# Nanobody mutations against a RelE/ParE family toxin

A phenylalanine on a helix of the target, a type II toxin-antitoxin system RelE/ParE family toxin, offers the starting nanobody both a ring to pack against and a backbone to hydrogen bond with.

Target sequence: MIKNFADTETERLFATGKSRRLPPDILRRVVKRLTQLDAATMVEDLRIPPSNRLEPLGGNRSGQWSVRINDQWRLCFRFVGGDALDVEIVDYH

Starting nanobody: QLQLVESGGGLVQAGGSLRLSCTASGSYFNIGWFRQGPGKEREFVASITVSGGRTYYVDSVKGRFTISRDNAKNTLYLQMNSLKSEDTAVYYCAAFTLTEDGVETHWGKGTRVTVSS

Modelled complex:
């Protein structure tokens, strides 16, 4: 279950159905990934479908995971005890 | 296809309580309440996620309003306590759905809440 966000616009989209700053062409995919994340009980649930490209992150984001939105954007988060924390949309060009 | 029917609006004295209901059928990822006061834009009040049951509130209603959902009855509730004259508005049930181009909001017809002093 999603417990918190690191990104105000991502939270606003999920809470209110509206976004002013996120690119309009990714909103459907963002909501789809957020819904999957909120329903997940373990991080491995997100390996399906494979197009999510679930991967652990390193470096500055060690301890985080990502799933793919498209070639440019990813959903990043920590997953602890069945909960998703610090959820945000990140530009990965 | 998506159908939203609100009920429970009325006249109540300041400090009083009222419970709104919304029967919702169809597919959506979140559902909530918006309100429109006299001469104002429609504003977010509260929402609840379908998958996790996580709730969101606008700051002005935190601690006074409680959103909840009964999945067996396909019914969304808004328990409104400690009502103020500022809460006077038409309250709309709103369901958030995915479309081919993004996110769409579906609105009910609204139910009027009037808080008198």
């Amino acid at each position: 279950m999603i417990k918190n966000f690191a990104d105000t616009e991502t939270e606003r989209l999920f809470a209110t159905g509206k976004s002013r700053r996120l690119p309009p062409d990714i909103l459907r995919r963002v909501v789809k990934r957020l819904t999957q994340l909120d329903a997940a009980t373990m991080v491995e649930d997100l390996r399906i479908p494979p197009s999510n490209r679930l991967e652990p992150l390193g470096g500055n984001r060690s301890g985080q995971w990502s799933v793919r939105i498209n070639d440019q954007w990813r959903l990043c988060f920590r997953f602890v005890g069945g909960d998703a924390l610090d959820v945000e949309i990140v530009d990965y060009h | 296809q998506l159908q939203l029917v609100e009920s429970g609006g009325g006249l109540v004295q300041a400090g009083g309580s009222l419970r709104l209901s919304c029967t919702a059928s169809g597919s959506y990822f979140n559902i909530g309440w918006f309100r429109q006061g006299p001469g104002k834009e429609r504003e977010f009040v509260a929402s609840i996620t379908v998958s996790g049951g996580r709730t969101y509130y606008v700051d002005s209603v935190k601690g006074r309003f409680t959103i909840s959902r009964d999945n067996a009855k396909n019914t969304l509730y808004l328990q409104m306590n400690s009502l103020k004259s500022e809460d006077t508005a038409v309250y709309y049930c709103a369901a958030f759905t995915l479309t081919e181009d993004g996110v769409e909001t579906h609105w009910g017809k609204g139910t009027r809440v009037t808080v008198s002093s």

All structures and effects on binding here are computed, not measured. Numbering runs sequentially along each chain and follows no antibody scheme. Each trial makes one mutation in the working design, the best variant so far, and is compared with it.

## S51A

S51A is predicted to diminish binding. The binder's serine hydrogen bonds to D38 on a target helix. Alanine lacks the hydroxyl, a likely cause, although the variant has no reliable pose to confirm it. S51 stays.

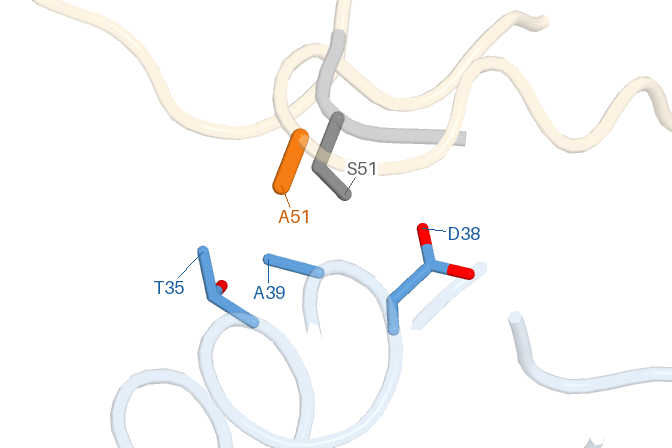
S51A, with the old side chain in gray, the new one in orange, and target T35, D38 and A39 in blue. In every panel, a dashed line is a polar contact in that particular model; the description keeps to bonds found in a majority of the models.

## G52E

With G52E, predicted binding is much weaker. The binder's glycine has no steady target contact, and the variant cannot be placed with confidence. Glutamate may crowd the loop and repel the nearby target D38.

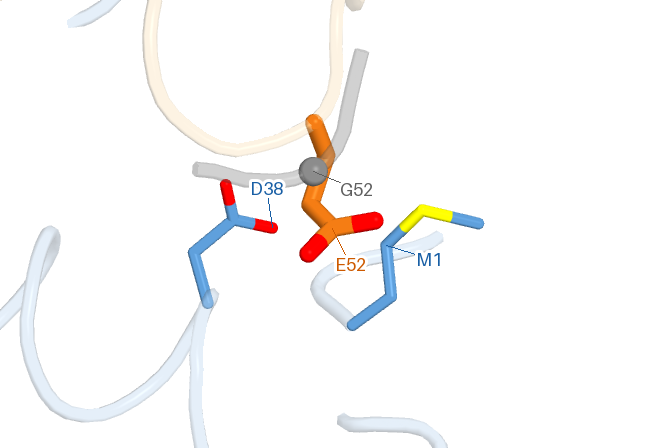
G52E beside target M1 and D38.

## G52F

G52F lowers predicted affinity. Its pose is uncertain, but phenylalanine is uncharged, which suggests that bulk or the loss of glycine's backbone freedom carries a cost of its own.

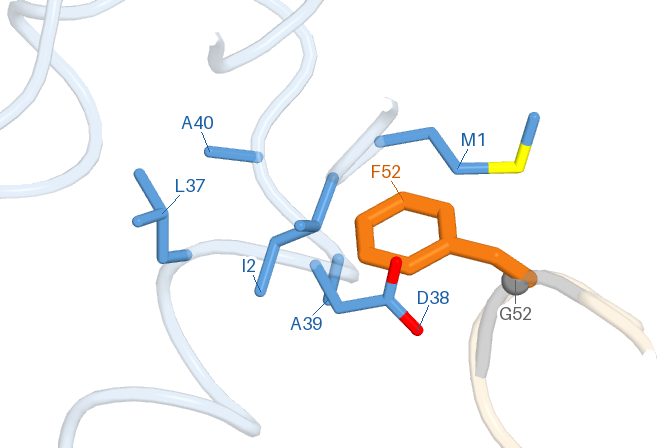
G52F laid onto the working design's pose, near target M1, I2, D38 and A39.

## S47I

Predicted affinity is far lower with S47I. The binder's serine hydrogen bonds to the backbone of target A15. No dependable pose emerges for isoleucine, whose branched side chain cannot make that bond and may not fit so close to the helix.

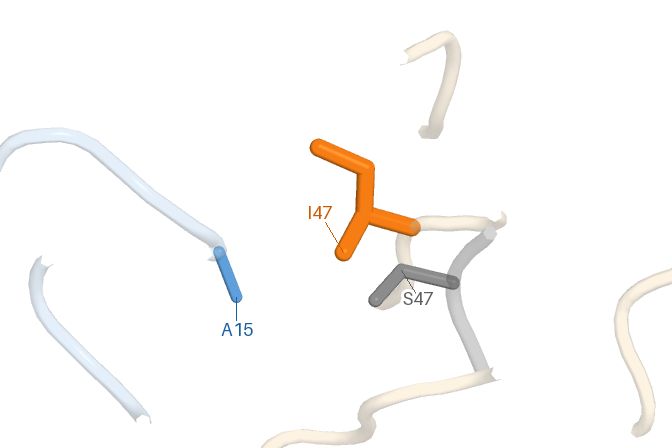
S47I beside target A15.

## Y56R

Y56R is predicted to diminish binding sharply. The binder's tyrosine lies against target E11 and A15. Arginine could in principle pair with that glutamate, but the variant's placement is unresolved, and the flat ring probably suits this surface better.

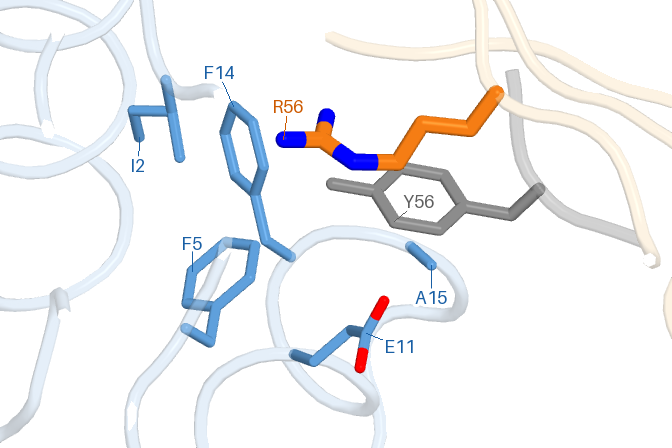
Y56R with target I2, F5, E11, F14 and A15.

## F96R

F96R makes predicted binding much weaker. The binder's ring covers target T16 and G17, where a helix gives way to a loop. Arginine yields no trustworthy pose, plausibly because it puts a charge where a nonpolar face was buried.

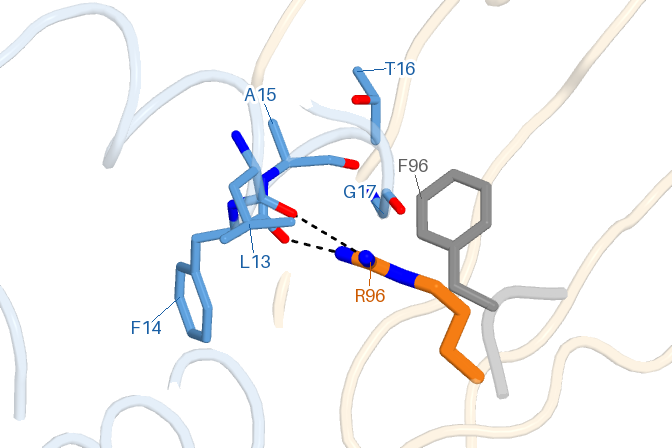
F96R with target residues L13 through G17.

## G52I

For G52I, predicted affinity is lower. Contacts cannot explain this, since the glycine has no steady ones and the variant's pose is uncertain. The loop may tolerate side chains poorly. The starting nanobody remains the working design.

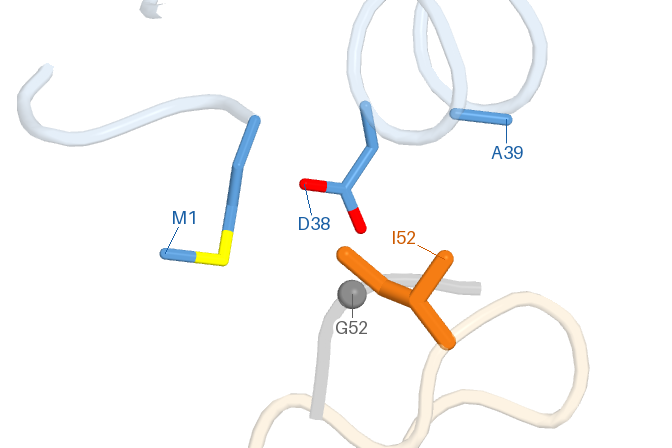
G52I near target M1, D38 and A39.

## N30G

N30G is predicted to boost binding and is carried forward. The binder's asparagine hydrogen bonds to the backbone of target F14, whereas glycine makes no lasting contact. Binder V103 also shifts its packing from target V31 to L27. These changes do not clearly explain the gain, though glycine may let the binder settle more comfortably.

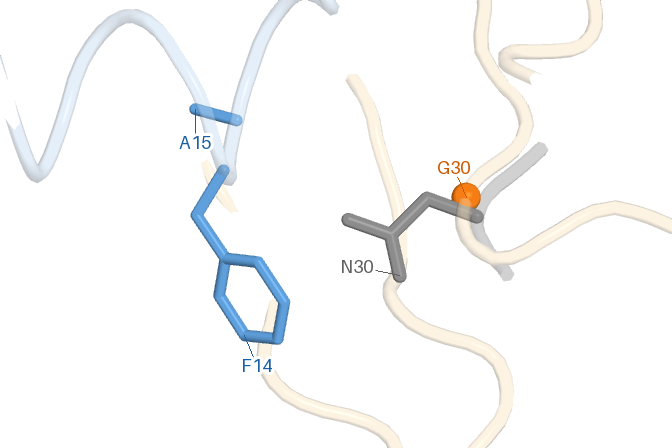
N30G beside target F14 and A15.

## S47Y

With S47Y, predicted binding is far weaker. The serine that bonds to the backbone of target A15 is gone, and the complex cannot be modelled reliably. Tyrosine has a hydroxyl too, but holds it much farther out. Like isoleucine, it is probably too large here.

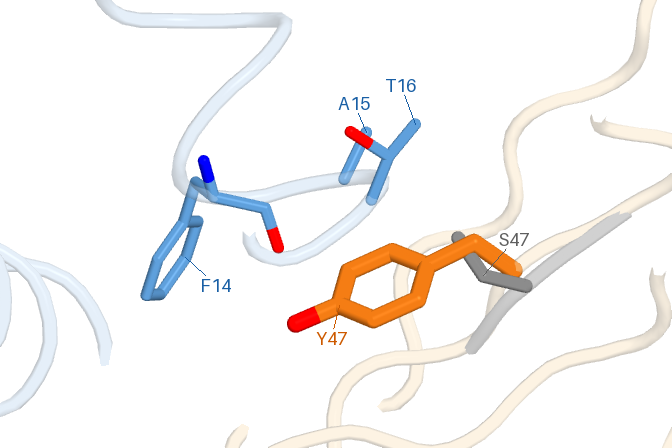
S47Y laid onto the working design's pose, with target F14, A15 and T16.

## F96N

F96N greatly lowers predicted affinity and leaves the pose in doubt. A small polar amide presumably cannot replace the broad cover that the binder's ring gives target T16 and G17.

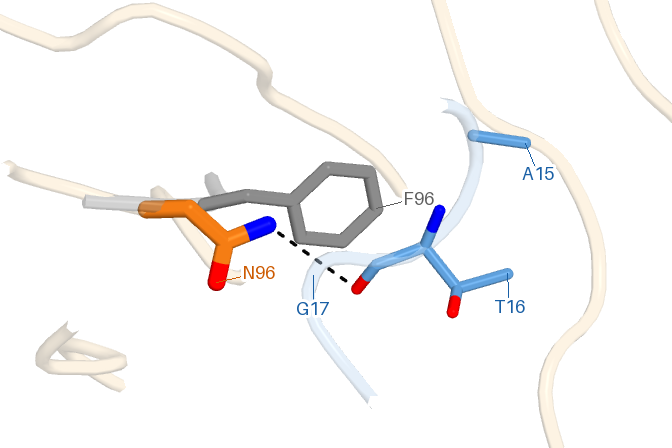
F96N with target A15, T16 and G17.

## R54S

Predicted binding is much stronger with R54S, which joins the working design. The binder's arginine hydrogen bonds to the backbone of target K3 and forms a salt bridge with target E11. Serine instead hydrogen bonds to the target's I2 backbone and to D38. A short side chain loses less freedom on binding and may allow a closer fit, which could outweigh the lost salt bridge.

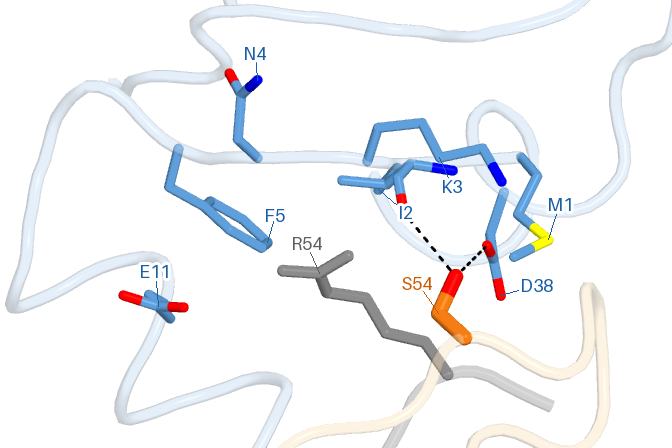
R54S among target residues including I2, K3, E11 and D38.

## G52R

G52R is predicted to diminish binding. In the working design, the backbone of binder G52 now hydrogen bonds to target D38. Arginine keeps that bond, rests against target D38 and A39, and bonds to the target's A40 backbone. Binder Y56 gains contact with target F14, but binder S51 loses its packing against target T35. The added contacts may come at the price of a distorted loop.

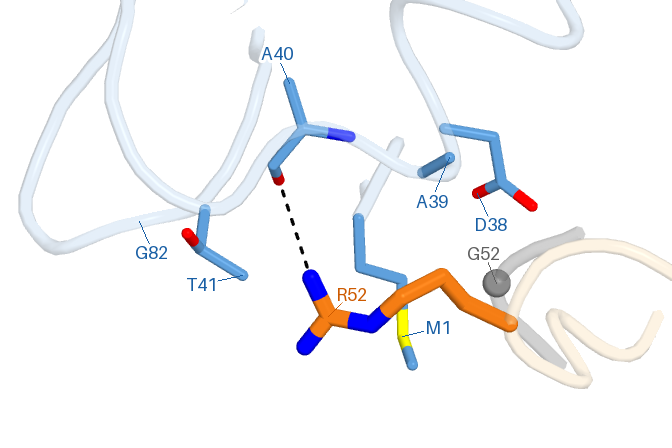
G52R near target residues including D38, A39 and A40.

## G52Y

Predicted affinity is much lower for G52Y. Tyrosine leans on target A39 but gives up the backbone bond to target D38. Binder T49 also loses its bond to that aspartate, and binder S51 its packing against target T35. The ring appears to disrupt the loop's polar network, so glycine stays.

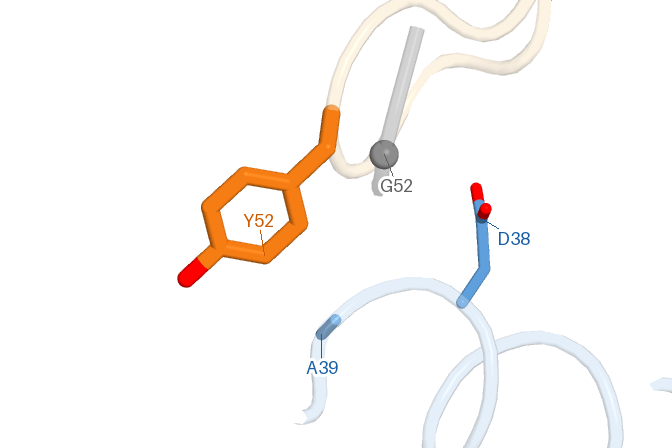
G52Y beside target D38 and A39.

## V103N

V103N weakens predicted binding. The binder's valine sits against target G17, while asparagine only grazes target L13, G17, L27, R28 and V31. This largely nonpolar patch probably gives an amide little in return for the water it sheds.

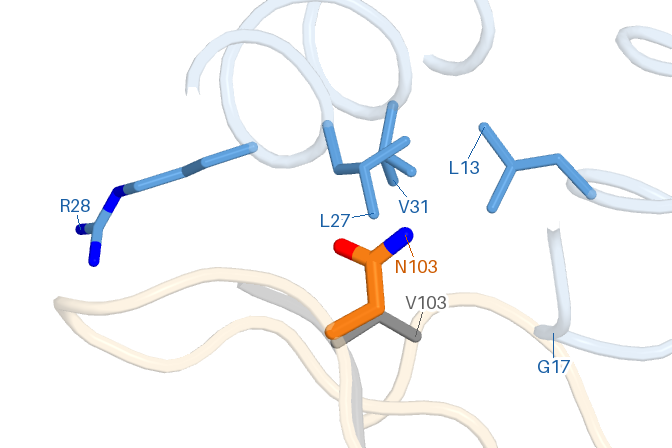
V103N with target L13, G17, L27, R28 and V31.

## Y56A

Y56A is predicted to diminish binding greatly. The binder's tyrosine now packs against target F5 and A15, whereas alanine meets target E11. Binder S47 and S51 gain packing against target A15 and M1, respectively. However, binder T49 and G52 lose their bonds to target D38, and binder S51 leaves target T35. The ring may therefore help position the neighboring loop.

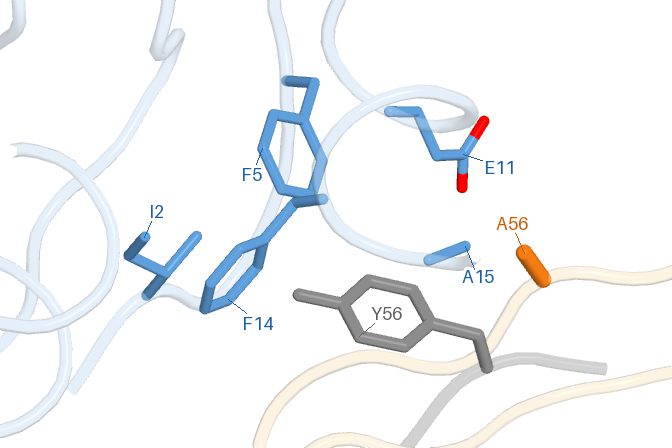
Y56A with target I2, F5, E11, F14 and A15.

## F96T

With F96T, predicted affinity is far lower. The working design's phenylalanine spans target A15, T16 and G17, and the variant has no credible pose. As with arginine and asparagine, losing the large nonpolar face is the likely cause.

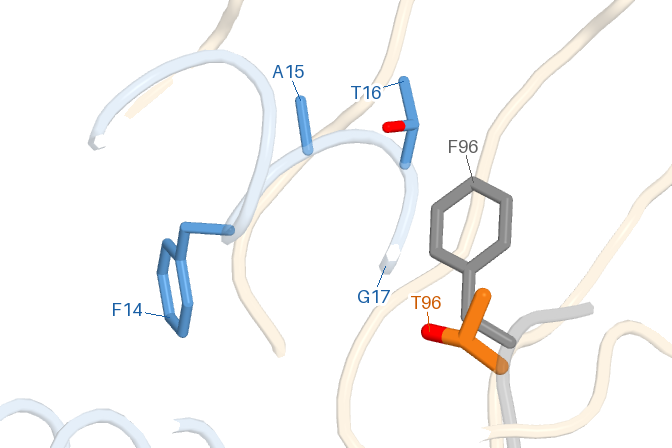
F96T with target F14, A15, T16 and G17.

## T105R

T105R gives higher predicted affinity and is kept. The binder's threonine only brushes target T16 and G17. Arginine reaches farther, hydrogen bonding to both the backbone and side chain of target T16 and packing against it and target K18. These contacts seem to outweigh the nearby positive charge of that lysine. Binder V103 also gains packing against target L13.

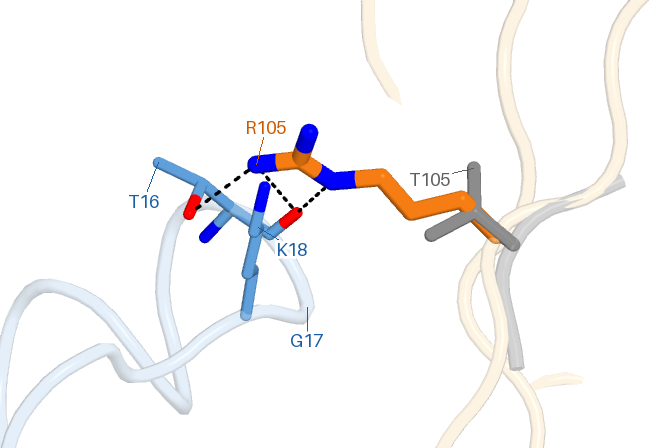
T105R with target T16, G17 and K18.

## N30G, R54S and T105R together

The best design of the series carries these three mutations. Its predicted binding is much stronger than the starting nanobody's, and its interface is modelled with confidence.

Final sequence: QLQLVESGGGLVQAGGSLRLSCTASGSYFGIGWFRQGPGKEREFVASITVSGGSTYYVDSVKGRFTISRDNAKNTLYLQMNSLKSEDTAVYYCAAFTLTEDGVERHWGKGTRVTVSS

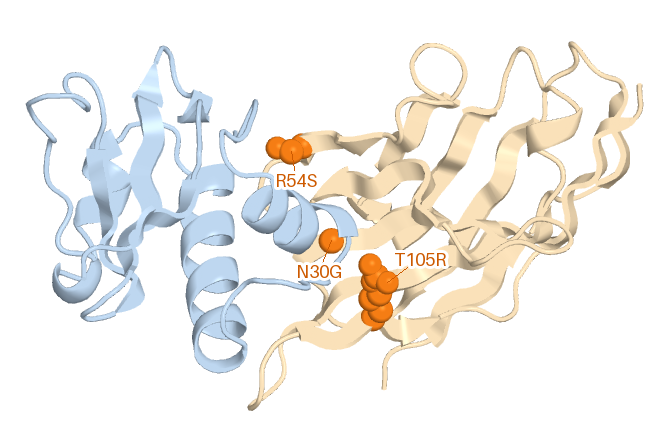
The final complex, with the target in pale blue, the binder in pale orange and side chains that differ from the start as orange spheres.

## What the target wants from a binder

The predictions favor aromatic rings at binder positions 56 and 96, with Y56 against target F5 and A15, and F96 across target A15 to G17. Nonpolar valine is preferred to asparagine at binder position 103. Binder F29, L98 and T99 add contacts around target F14, R28 and V31, though no trial tests them.

Around target D38, the models favor small residues that hydrogen bond: binder T49, S51 and S54, plus the backbone of G52. Serine likewise suits binder position 47, against the backbone of target A15. Glycine is preferred to asparagine at binder position 30, and a long arginine at 105 reaches target T16.

The predictions argue against adding a side chain at binder position 52, adding bulk at 47, removing the hydroxyl at 51, or trading the rings at 56 and 96 for small or charged residues.